# Study guide: an antibody Fv against a DUF6429 family protein

One tyrosine on the target's surface, close to a run of three acidic residues, meets four heavy-chain residues of the starting antibody. The target is a DUF6429 family protein from a Streptococcus species. Structures and outcomes alike come from a computer model: they are plausible, but no experiment has checked them.

Target: MVKRSAEQAQLDLTLALMYLNRFRERLPKSWGDVKAPYQSWKDYDFDVINQLDEDALIYQSSHRAKYITLTEDGIARAKAILSELEIEDFDF

Starting heavy and light chains: VH: QVQLQESGGDLVKPGGSLRLSCAASGFTFDNVRINWVRQAPGKGLEWLSSIYTPNDDTNYADSVKGRFTISRDNAKNSLYLQMNSLRAEDTAVYYCARKGFDADTGYITEYWGQGTLVTVSS VL: QSALTQPPSASGSPGQSVTISCTGTSSDIGSPFAVSWYQQHPGKAPKLMIYEVSTRASGVPDRFSGSKSGNTASLTVSGLQAEDEADYFCSSRGVIGVRVFGGGTKLTVL

Structure prediction before any mutation:
Amino acid sequence: MVKRSAEQAQLDLTLALMYLNRFRERLPKSWGDVKAPYQSWKDYDFDVINQLDEDALIYQSSHRAKYITLTEDGIARAKAILSELEIEDFDF
Amino acid sequence: QVQLQESGGDLVKPGGSLRLSCAASGFTFDNVRINWVRQAPGKGLEWLSSIYTPNDDTNYADSVKGRFTISRDNAKNSLYLQMNSLRAEDTAVYYCARKGFDADTGYITEYWGQGTLVTVSS
Amino acid sequence: QSALTQPPSASGSPGQSVTISCTGTSSDIGSPFAVSWYQQHPGKAPKLMIYEVSTRASGVPDRFSGSKSGNTASLTVSGLQAEDEADYFCSSRGVIGVRVFGGGTKLTVL
Repeated sequence: MVKRSAEQAQLDLTLALMYLNRFRERLPKSWGDVKAPYQSWKDYDFDVINQLDEDALIYQSSHRAKYITLTEDGIARAKAILSELEIEDFDF
Repeated sequence: QVQLQESGGDLVKPGGSLRLSCAASGFTFDNVRINWVRQAPGKGLEWLSSIYTPNDDTNYADSVKGRFTISRDNAKNSLYLQMNSLRAEDTAVYYCARKGFDADTGYITEYWGQGTLVTVSS
Repeated sequence: QSALTQPPSASGSPGQSVTISCTGTSSDIGSPFAVSWYQQHPGKAPKLMIYEVSTRASGVPDRFSGSKSGNTASLTVSGLQAEDEADYFCSSRGVIGVRVFGGGTKLTVL
């Protein structure tokens, strides 16, 4: 198994933290079964956020947005990182 | 298996319009960013447009802004590119593409269609 | 439009190493992580080879490596093989949601 570089770890660990700190906006019941995407606060290094966005693991609408949105691929990658680190995922 | 297939390429006259389609399978348009990229014959790659499927956040290259419109139909799992006011320099193979996480390898990959040819000629 | 600059061609003999350069600015190539490389064989769609400067994409052999110094990124193909003959494009991000490609380098295996 090849060790991560510090730069790769920055990207992976930030994504994992975004997933662990995720939240979901509560939508009106009148919208039916529609669920808001998972989001996380934009409290990380700007170059890391921009690269996770370029890798299609997160979405950001602008520099001014206070949060990012996790994509389906970002969630899958984050779960793979948690599993590698033997960190329990939570379903709530 | 993730697949993308472009269609709708044709021969059109300058000033004409054309609509390209990109049919997706192996994933749904729930929460992804998808791109259009073109390649003129014998030339390099040119990114044209992207859309983030949940909210239709779109971006365009300056070369096509105002003339091309990206859109999607999530029920049909399809992406579209409406091309208006076509010019000779729009002649190219048009691809749709998206990055994705390959859970089997643990690495990013990028899925591309095989392309559809648009020719703009008198 | 700001394009990334690549040499139009490169060549090497089987078993040699070849390096393809990609020069941009501090705001694209110079940014951390911001470099990808694509391979394209004639008549085929591009294939992602390297992302995040040096990370090999899924299924890419380790004889392909990426690096960066300042505003110049490099793709090195070691142990050159006949199937490596292709066009190679660098890419970087522009503003959010935008990509920029280099003009491409035709690699010939002698």

HC and LC mark the binder's chains, each numbered sequentially; residues without a chain label belong to the target. That tyrosine is Tyr59, and the acids are Asp53, Glu54 and Asp55. HC Arg33, Tyr52, Asn55 and Asp57 meet Tyr59, while LC Phe33 sits on a helical patch around Leu11 and Val48. Each variant modifies the baseline, meaning the best design so far.

## 1. HC 101 and LC 55

Q: In what direction, if any, would HC Phe101Tyr with LC Thr55Leu move predicted binding to the target?

A: No direction; it is predicted to stay put, and the baseline stands. In CDR-H3, Phe101 packs on Asp73, Ala76, Arg77 and Ala80. Tyr101 keeps all but Ala80 and adds a hydrogen bond to Arg77. In CDR-L2, Thr55 gives up its hydrogen bond to Gln8, and Leu55 packs on Arg4 and Gln8 instead. Gains and losses probably offset each other.

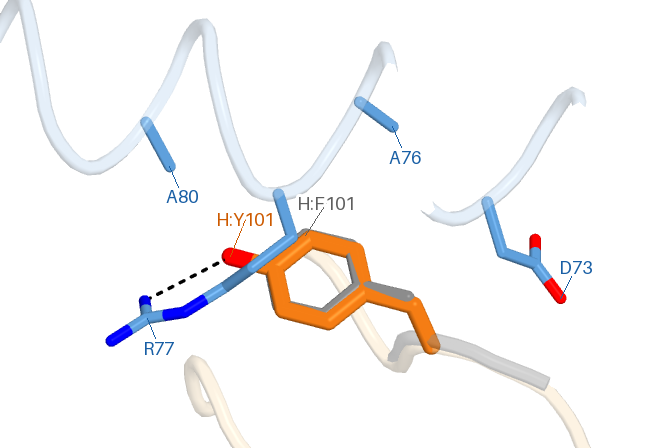
Close-up of HC Phe101Tyr, with the old side chain gray, the new one orange, and target residues Asp73, Ala76, Arg77 and Ala80 blue. The close-ups each come from a single predicted structure, whose polar contacts are dashed; the discussion ignores those that don't recur across predictions.

## 2. HC 106, LC 33 and LC 93

Q: I'd welcome your opinion on whether HC Gly106Glu, LC Phe33Ser and LC Arg93Asn together push the predicted affinity up or down.

A: Down, by a large predicted margin, so the baseline is kept. LC Phe33, in CDR-L1, covers Glu7, Leu11, Asp47, Val48 and Gln51; Ser33 holds none of them. LC Asn93 keeps Glu54 but loses Asn50 and Gln51, and HC Glu106 brings its negative charge near Glu84. Losing a large aromatic side chain is a likely contributor, though three swaps share the result.

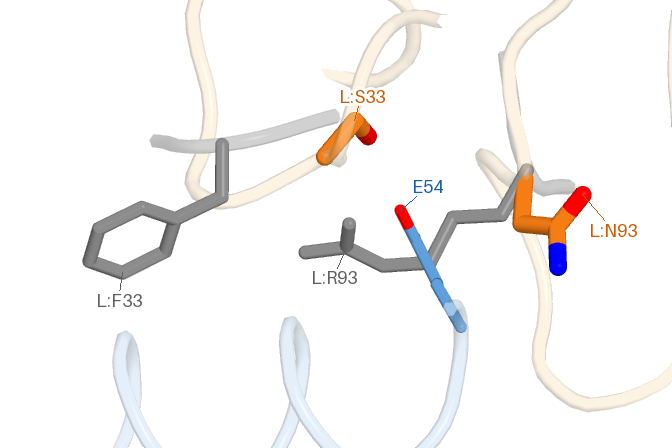
Close-up of LC Phe33Ser and LC Arg93Asn near Glu54, with the old binder laid onto the new pose.

## 3. HC 32

Q: If HC Val32Asn were made, would predicted binding to the target suffer?

A: No, binding is predicted to improve, and Asn32 joins the baseline. Val32, in CDR-H1, has no lasting target contact, and Asn32 only grazes Asp73. The change shows up at its neighbours: HC Thr28 now hydrogen-bonds to Glu72 and packs against it, while HC Asn31 lets go of Leu70 and Thr71. Any benefit therefore seems indirect.

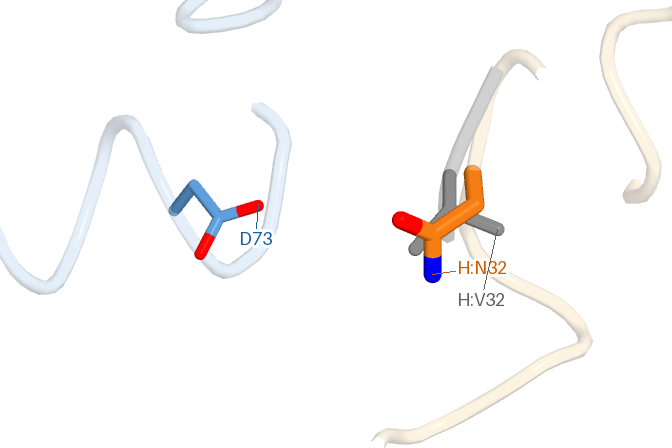
Close-up of HC Val32Asn beside Asp73.

## 4. HC 100 and LC 34

Q: How does HC Gly100Arg, paired with LC Ala34Ile, alter the way the binder is predicted to recognise the target?

A: Recognition worsens greatly in the prediction, and the baseline is unchanged. In CDR-H3, Arg100 gains a salt bridge with Asp73, where Gly100 makes only slight contact. LC Ile34 still just grazes Gln51. Meanwhile HC Thr28 loses Glu72, and the HC Gly106 backbone loses its hydrogen bond to Arg77. Perhaps the bulkier side chains disturb their surroundings; the pair leaves open which one matters.

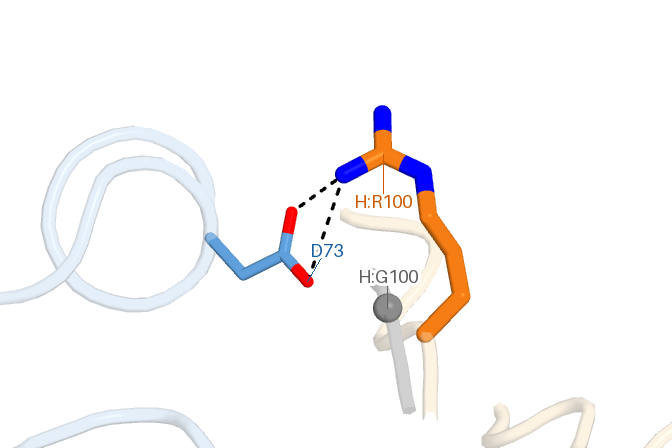
Close-up of HC Gly100Arg beside Asp73.

## 5. HC 52, LC 32 and LC 51

Q: Comment on whether HC Tyr52Arg, LC Pro32Ile and LC Tyr51Phe together favour or disfavour predicted binding to the target.

A: They disfavour it strongly in the prediction, so none is carried forward. In CDR-H2, Tyr52 packs on Tyr59. Arg52 keeps that contact and adds a salt bridge with Asp53, yet the whole pose shifts. LC Ile32 trades Asp47 for Glu7, HC Arg33 stops packing on Tyr59, and HC Asp57 loses its hydrogen bond there. The new salt bridge evidently doesn't compensate, but the contacts don't show which swap is to blame.

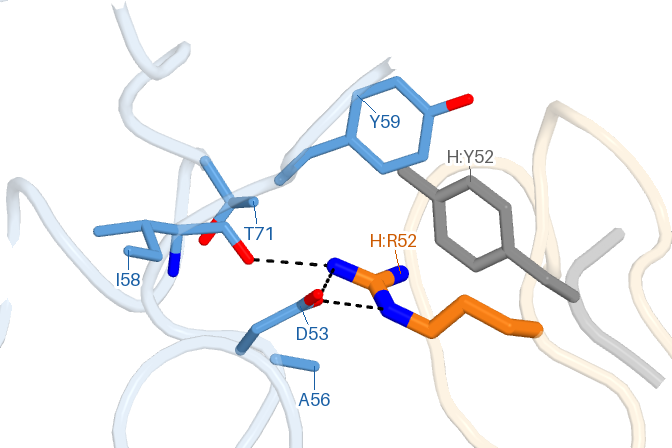
Close-up of HC Tyr52Arg with Asp53, Ala56, Ile58, Tyr59 and Thr71, the old binder laid onto the new pose.

## 6. HC 99

Q: In what direction, if any, would HC Lys99Arg move predicted binding to the target?

A: No direction; the two designs are predicted to bind about equally, and Lys99 remains in the baseline. In CDR-H3, Lys99 forms a salt bridge with Glu54 and packs on Asp55. Arg99 packs on both and forms its salt bridge with Asp55. Both side chains are positive, which probably suits either acid.

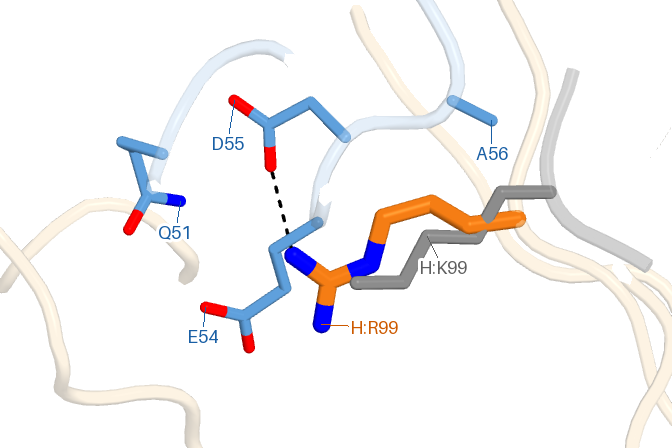
Close-up of HC Lys99Arg with Gln51, Glu54, Asp55 and Ala56.

## 7. HC 28 and HC 33

Q: I'd welcome your opinion on whether HC Thr28Asn with HC Arg33Val pushes the predicted affinity up or down.

A: Down, and far down in the prediction; the baseline holds. Both positions are in CDR-H1. Arg33 pairs with Asp53 and packs on Tyr59, whereas Val33 barely reaches Tyr59. Asn28 loses Thr28's contacts with Glu72. An uncharged valine cannot replace the salt bridge, a likely part of the cost, though Asn28 may share it.

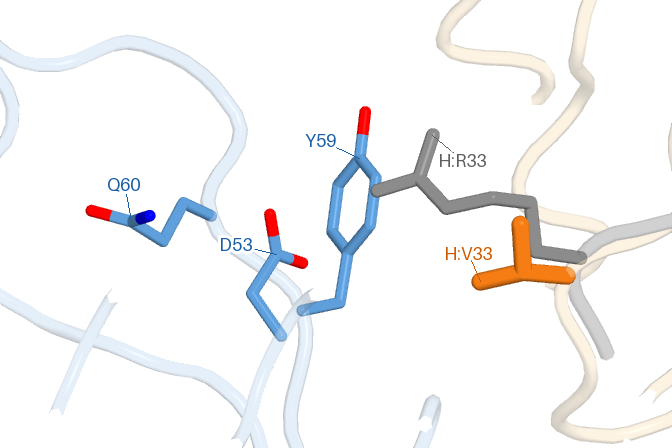
Close-up of HC Arg33Val with Asp53, Tyr59 and Gln60.

## 8. LC 33

Q: If LC Phe33Ile were made, would predicted binding to the target suffer?

A: Yes, it is predicted to suffer badly, and Phe33 stays in the baseline. Ile33 still packs on Glu7, Leu11 and Gln51 but loses Asp47 and Val48. This swap stands alone, so the cost belongs to position 33. Isoleucine is greasy too, but smaller and not aromatic, so it probably fills the patch less well.

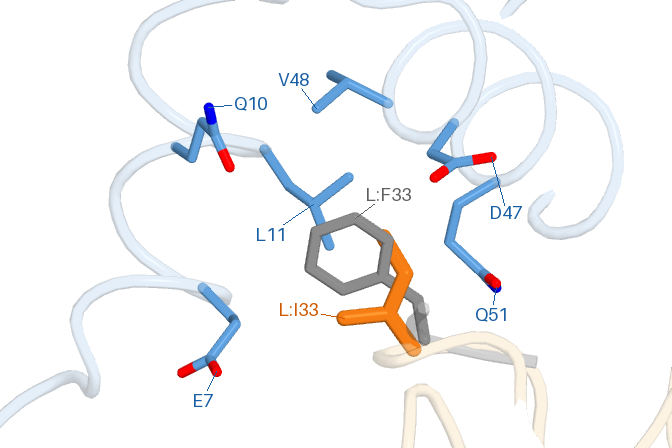
Close-up of LC Phe33Ile with Glu7, Gln10, Leu11, Asp47, Val48 and Gln51.

## 9. HC 99, LC 32 and LC 99

Q: How does the trio HC Lys99Asp, LC Pro32His and LC Arg99Tyr alter the way the binder is predicted to recognise the target?

A: Recognition worsens greatly in the prediction, and the baseline is retained. The model can't place this variant reliably, so its new contacts are unknown. In the baseline, HC Lys99 and LC Arg99 both pair with Glu54, and LC Pro32 packs on Asp47. Aspartate puts negative charge among acids, a probable handicap, but the three effects can't be separated.

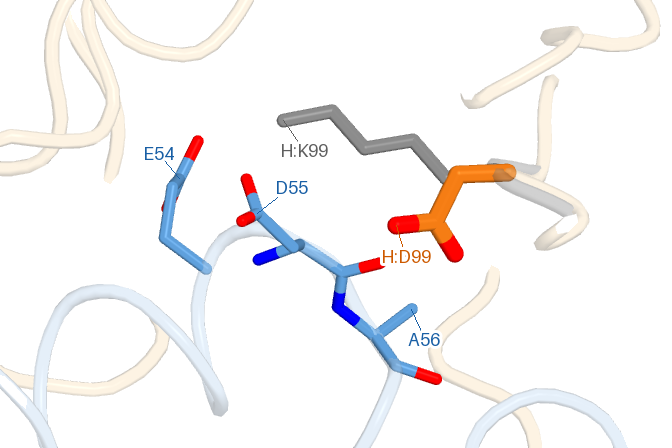
Close-up of HC Lys99Asp with Glu54, Asp55 and Ala56, the variant laid onto the earlier design's pose.

## 10. HC 98 and LC 52

Q: Comment on whether HC Arg98Met with LC Glu52Tyr favours or disfavours predicted binding to the target.

A: It disfavours predicted binding plainly, and the baseline stays. In CDR-H3, Arg98 has a salt bridge with Asp73 that uncharged Met98 cannot make. In CDR-L2, Tyr52 keeps Glu52's contacts with Leu11, Gln51 and Asp55, and adds Gln8 and a hydrogen bond to Asp55. The pose also shifts, so the lost charge pair is only a likely cause.

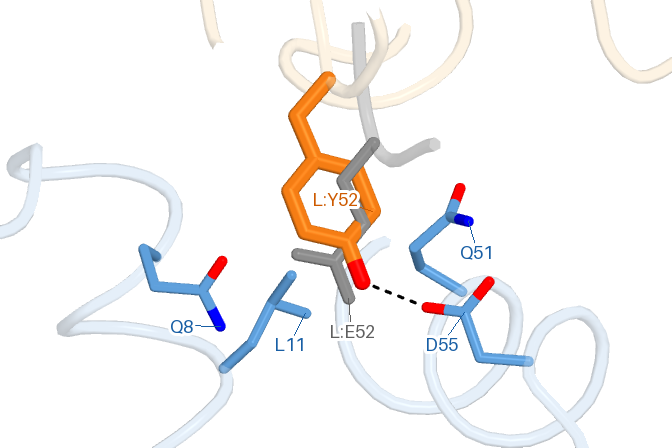
Close-up of LC Glu52Tyr with Gln8, Leu11, Gln51 and Asp55.

## 11. HC 33, HC 52 and HC 107

Q: In what direction, if any, would HC Arg33Tyr, HC Tyr52Asp and HC Tyr107Leu together move predicted binding to the target?

A: Downward, by a large predicted margin, with the baseline untouched. No trustworthy pose emerges, so only the old contacts can be read: Arg33 with Asp53 and Tyr59, Tyr52 with Tyr59, and nothing lasting from Tyr107. The variant removes a positive charge and adds a negative one near Asp53, which probably hurts, though the shares are unknown.

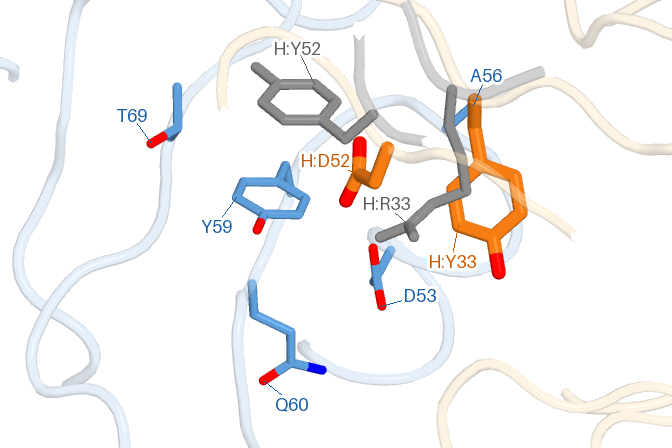
Close-up of HC Arg33Tyr and HC Tyr52Asp with Asp53, Ala56, Tyr59, Gln60 and Thr69, the variant laid onto the earlier design's pose.

## 12. HC 55 and HC 99

Q: I'd welcome your opinion on whether HC Asn55Ser with HC Lys99Arg pushes the predicted affinity up or down.

A: Down, plainly so in the prediction, and neither swap is kept. In CDR-H2, Ser55 preserves the hydrogen bond to Tyr59, while Arg99 bridges to both Glu54 and Asp55. HC Thr28 stops packing on Glu72. Since Lys99Arg alone is neutral, Ser55 or the combination is suspect, but the contacts offer no clear reason.

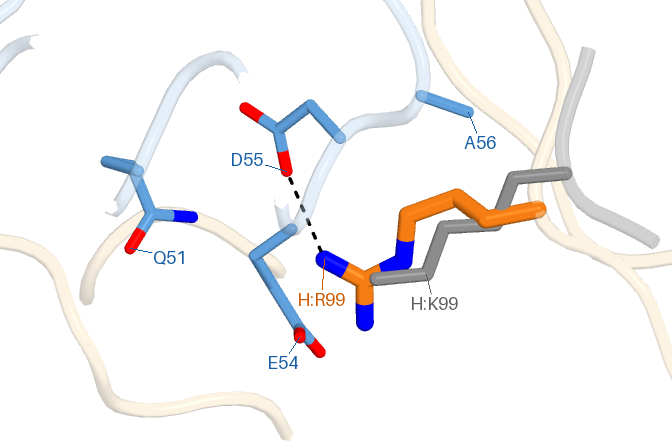
Close-up of HC Lys99Arg, from the variant with HC Asn55Ser, with Gln51, Glu54, Asp55 and Ala56.

## 13. HC 99 and LC 29

Q: If HC Lys99Arg and LC Ile29Val were made together, would predicted binding to the target suffer?

A: No, binding is predicted to improve, and both swaps enter the baseline. Arg99 exchanges Lys99's salt bridge with Glu54 for one with Asp55, and LC Arg99 now packs on Glu54. LC position 29, in CDR-L1, has no lasting contact before or after. Arg99 alone is neutral, so Val29 or the pairing may help, but the contacts don't say how.

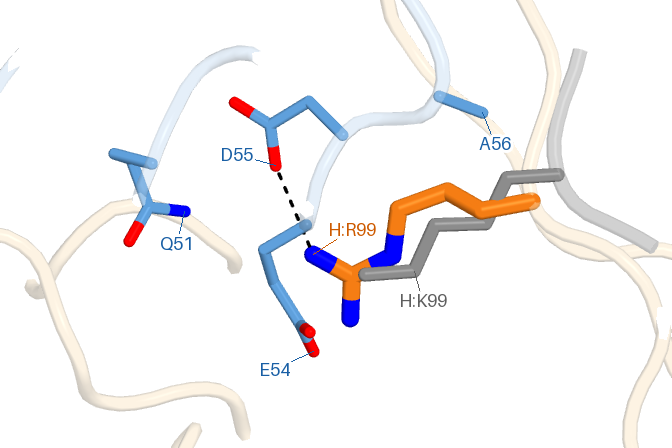
Close-up of HC Lys99Arg, from the variant with LC Ile29Val, with Gln51, Glu54, Asp55 and Ala56.

## 14. HC 54, HC 101 and LC 34

Q: How does the trio HC Pro54Phe, HC Phe101Tyr and LC Ala34Thr alter the way the binder is predicted to recognise the target?

A: Recognition improves in the prediction, and all three swaps join the baseline. In CDR-H2, Pro54 touches nothing lasting, while Phe54 packs on Pro37. LC Thr34 hydrogen-bonds to Glu54, and its backbone bonds to Gln51; Ala34 only grazes Gln51. HC Tyr101 keeps Phe101's contacts. LC Arg99 loses Glu54, so the new contacts probably outweigh that loss, with credit shared among the swaps.

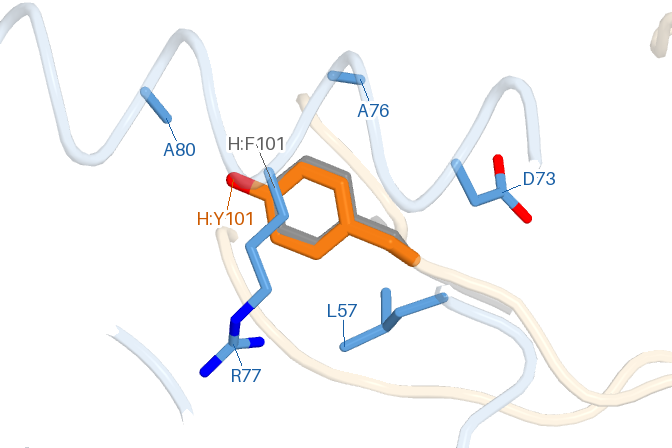
Close-up of HC Phe101Tyr with Leu57, Asp73, Ala76, Arg77 and Ala80.

## 15. HC 31, HC 99 and LC 96

Q: Comment on whether HC Asn31Asp, HC Arg99Leu and LC Ile96Leu together favour or disfavour predicted binding to the target.

A: They disfavour it plainly in the prediction, and the baseline stays. HC Leu99 packs on Asp55 and Ala56 but loses Arg99's salt bridges with Glu54 and Asp55. HC Asp31 moves its hydrogen bond from the backbone of Leu70 to that of Glu72, and LC Leu96 loses Gln60 and Ser62. Leucine's lack of charge is a likely factor, not a proven one.

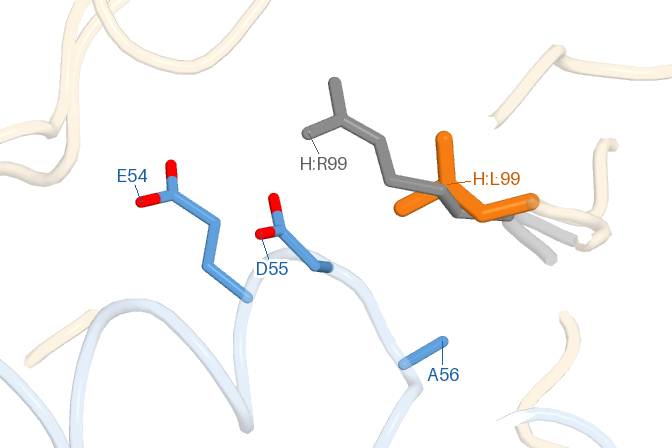
Close-up of HC Arg99Leu with Glu54, Asp55 and Ala56.

## 16. HC 54, HC 57 and HC 100

Q: In what direction, if any, would HC Phe54Arg, HC Asp57Tyr and HC Gly100Glu together move predicted binding to the target?

A: Downward, by a large predicted margin, and none is carried forward. Arg54 loses Pro37. Asp57 hydrogen-bonds to Tyr59 and Ser62, but Tyr57 merely grazes His63. Glu100 sits near Asp73, where like charges repel. All three changes look unhelpful, and the variant can't rank them.

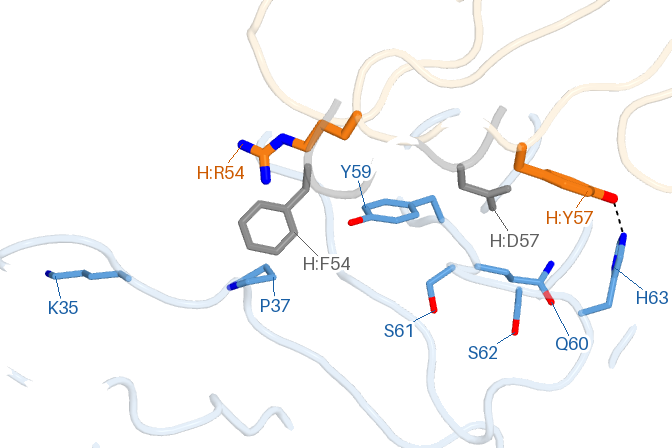
Close-up of HC Asp57Tyr and HC Phe54Arg with Lys35, Pro37, Tyr59, Gln60, Ser61, Ser62 and His63.

## The best design

The best design is the baseline set by variant 14, predicted to bind far better than the start. It carries HC Val32Asn, Pro54Phe, Lys99Arg and Phe101Tyr, with LC Ile29Val and Ala34Thr.

Final heavy and light chains: VH: QVQLQESGGDLVKPGGSLRLSCAASGFTFDNNRINWVRQAPGKGLEWLSSIYTFNDDTNYADSVKGRFTISRDNAKNSLYLQMNSLRAEDTAVYYCARRGYDADTGYITEYWGQGTLVTVSS VL: QSALTQPPSASGSPGQSVTISCTGTSSDVGSPFTVSWYQQHPGKAPKLMIYEVSTRASGVPDRFSGSKSGNTASLTVSGLQAEDEADYFCSSRGVIGVRVFGGGTKLTVL

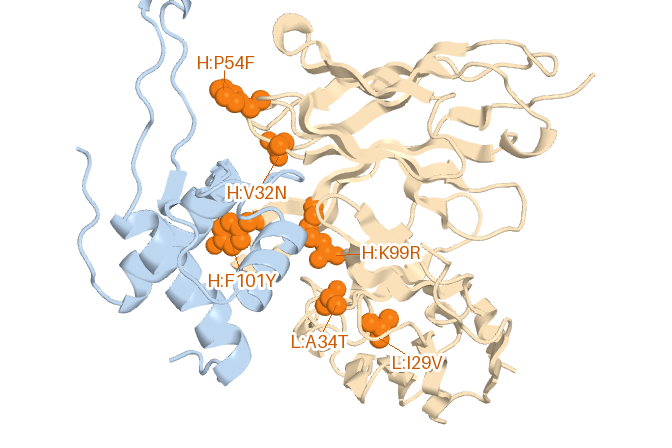
The whole final complex, target pale blue and binder pale orange, with side chains that differ from the start shown as orange spheres.

## What this target wants from a binder

The firmest lesson is at LC 33: the predictions favor phenylalanine over the helical patch, since isoleucine alone is costly. They also favor positive charge facing the acids, with HC Arg33 on Asp53, HC Arg98 on Asp73, and lysine or arginine at HC 99 for Glu54 and Asp55. Uncharged or negative replacements there do worse, but always alongside other swaps.

Around Tyr59, the predictions favor keeping HC Tyr52, Asn55 and Asp57, though each was only changed in company. An aromatic at HC 54 can reach Pro37, and HC 101 accepts phenylalanine or tyrosine. HC Asn32 helps on its own, though indirectly.

What to avoid, on these predictions, is negative charge facing the acids, and small or merely greasy side chains where an aromatic or a charge does the work. Extra charge pairs aren't a safe bet either: the variants with HC Arg52 and HC Arg100 gain salt bridges and still fare far worse, though their companion swaps may share the blame.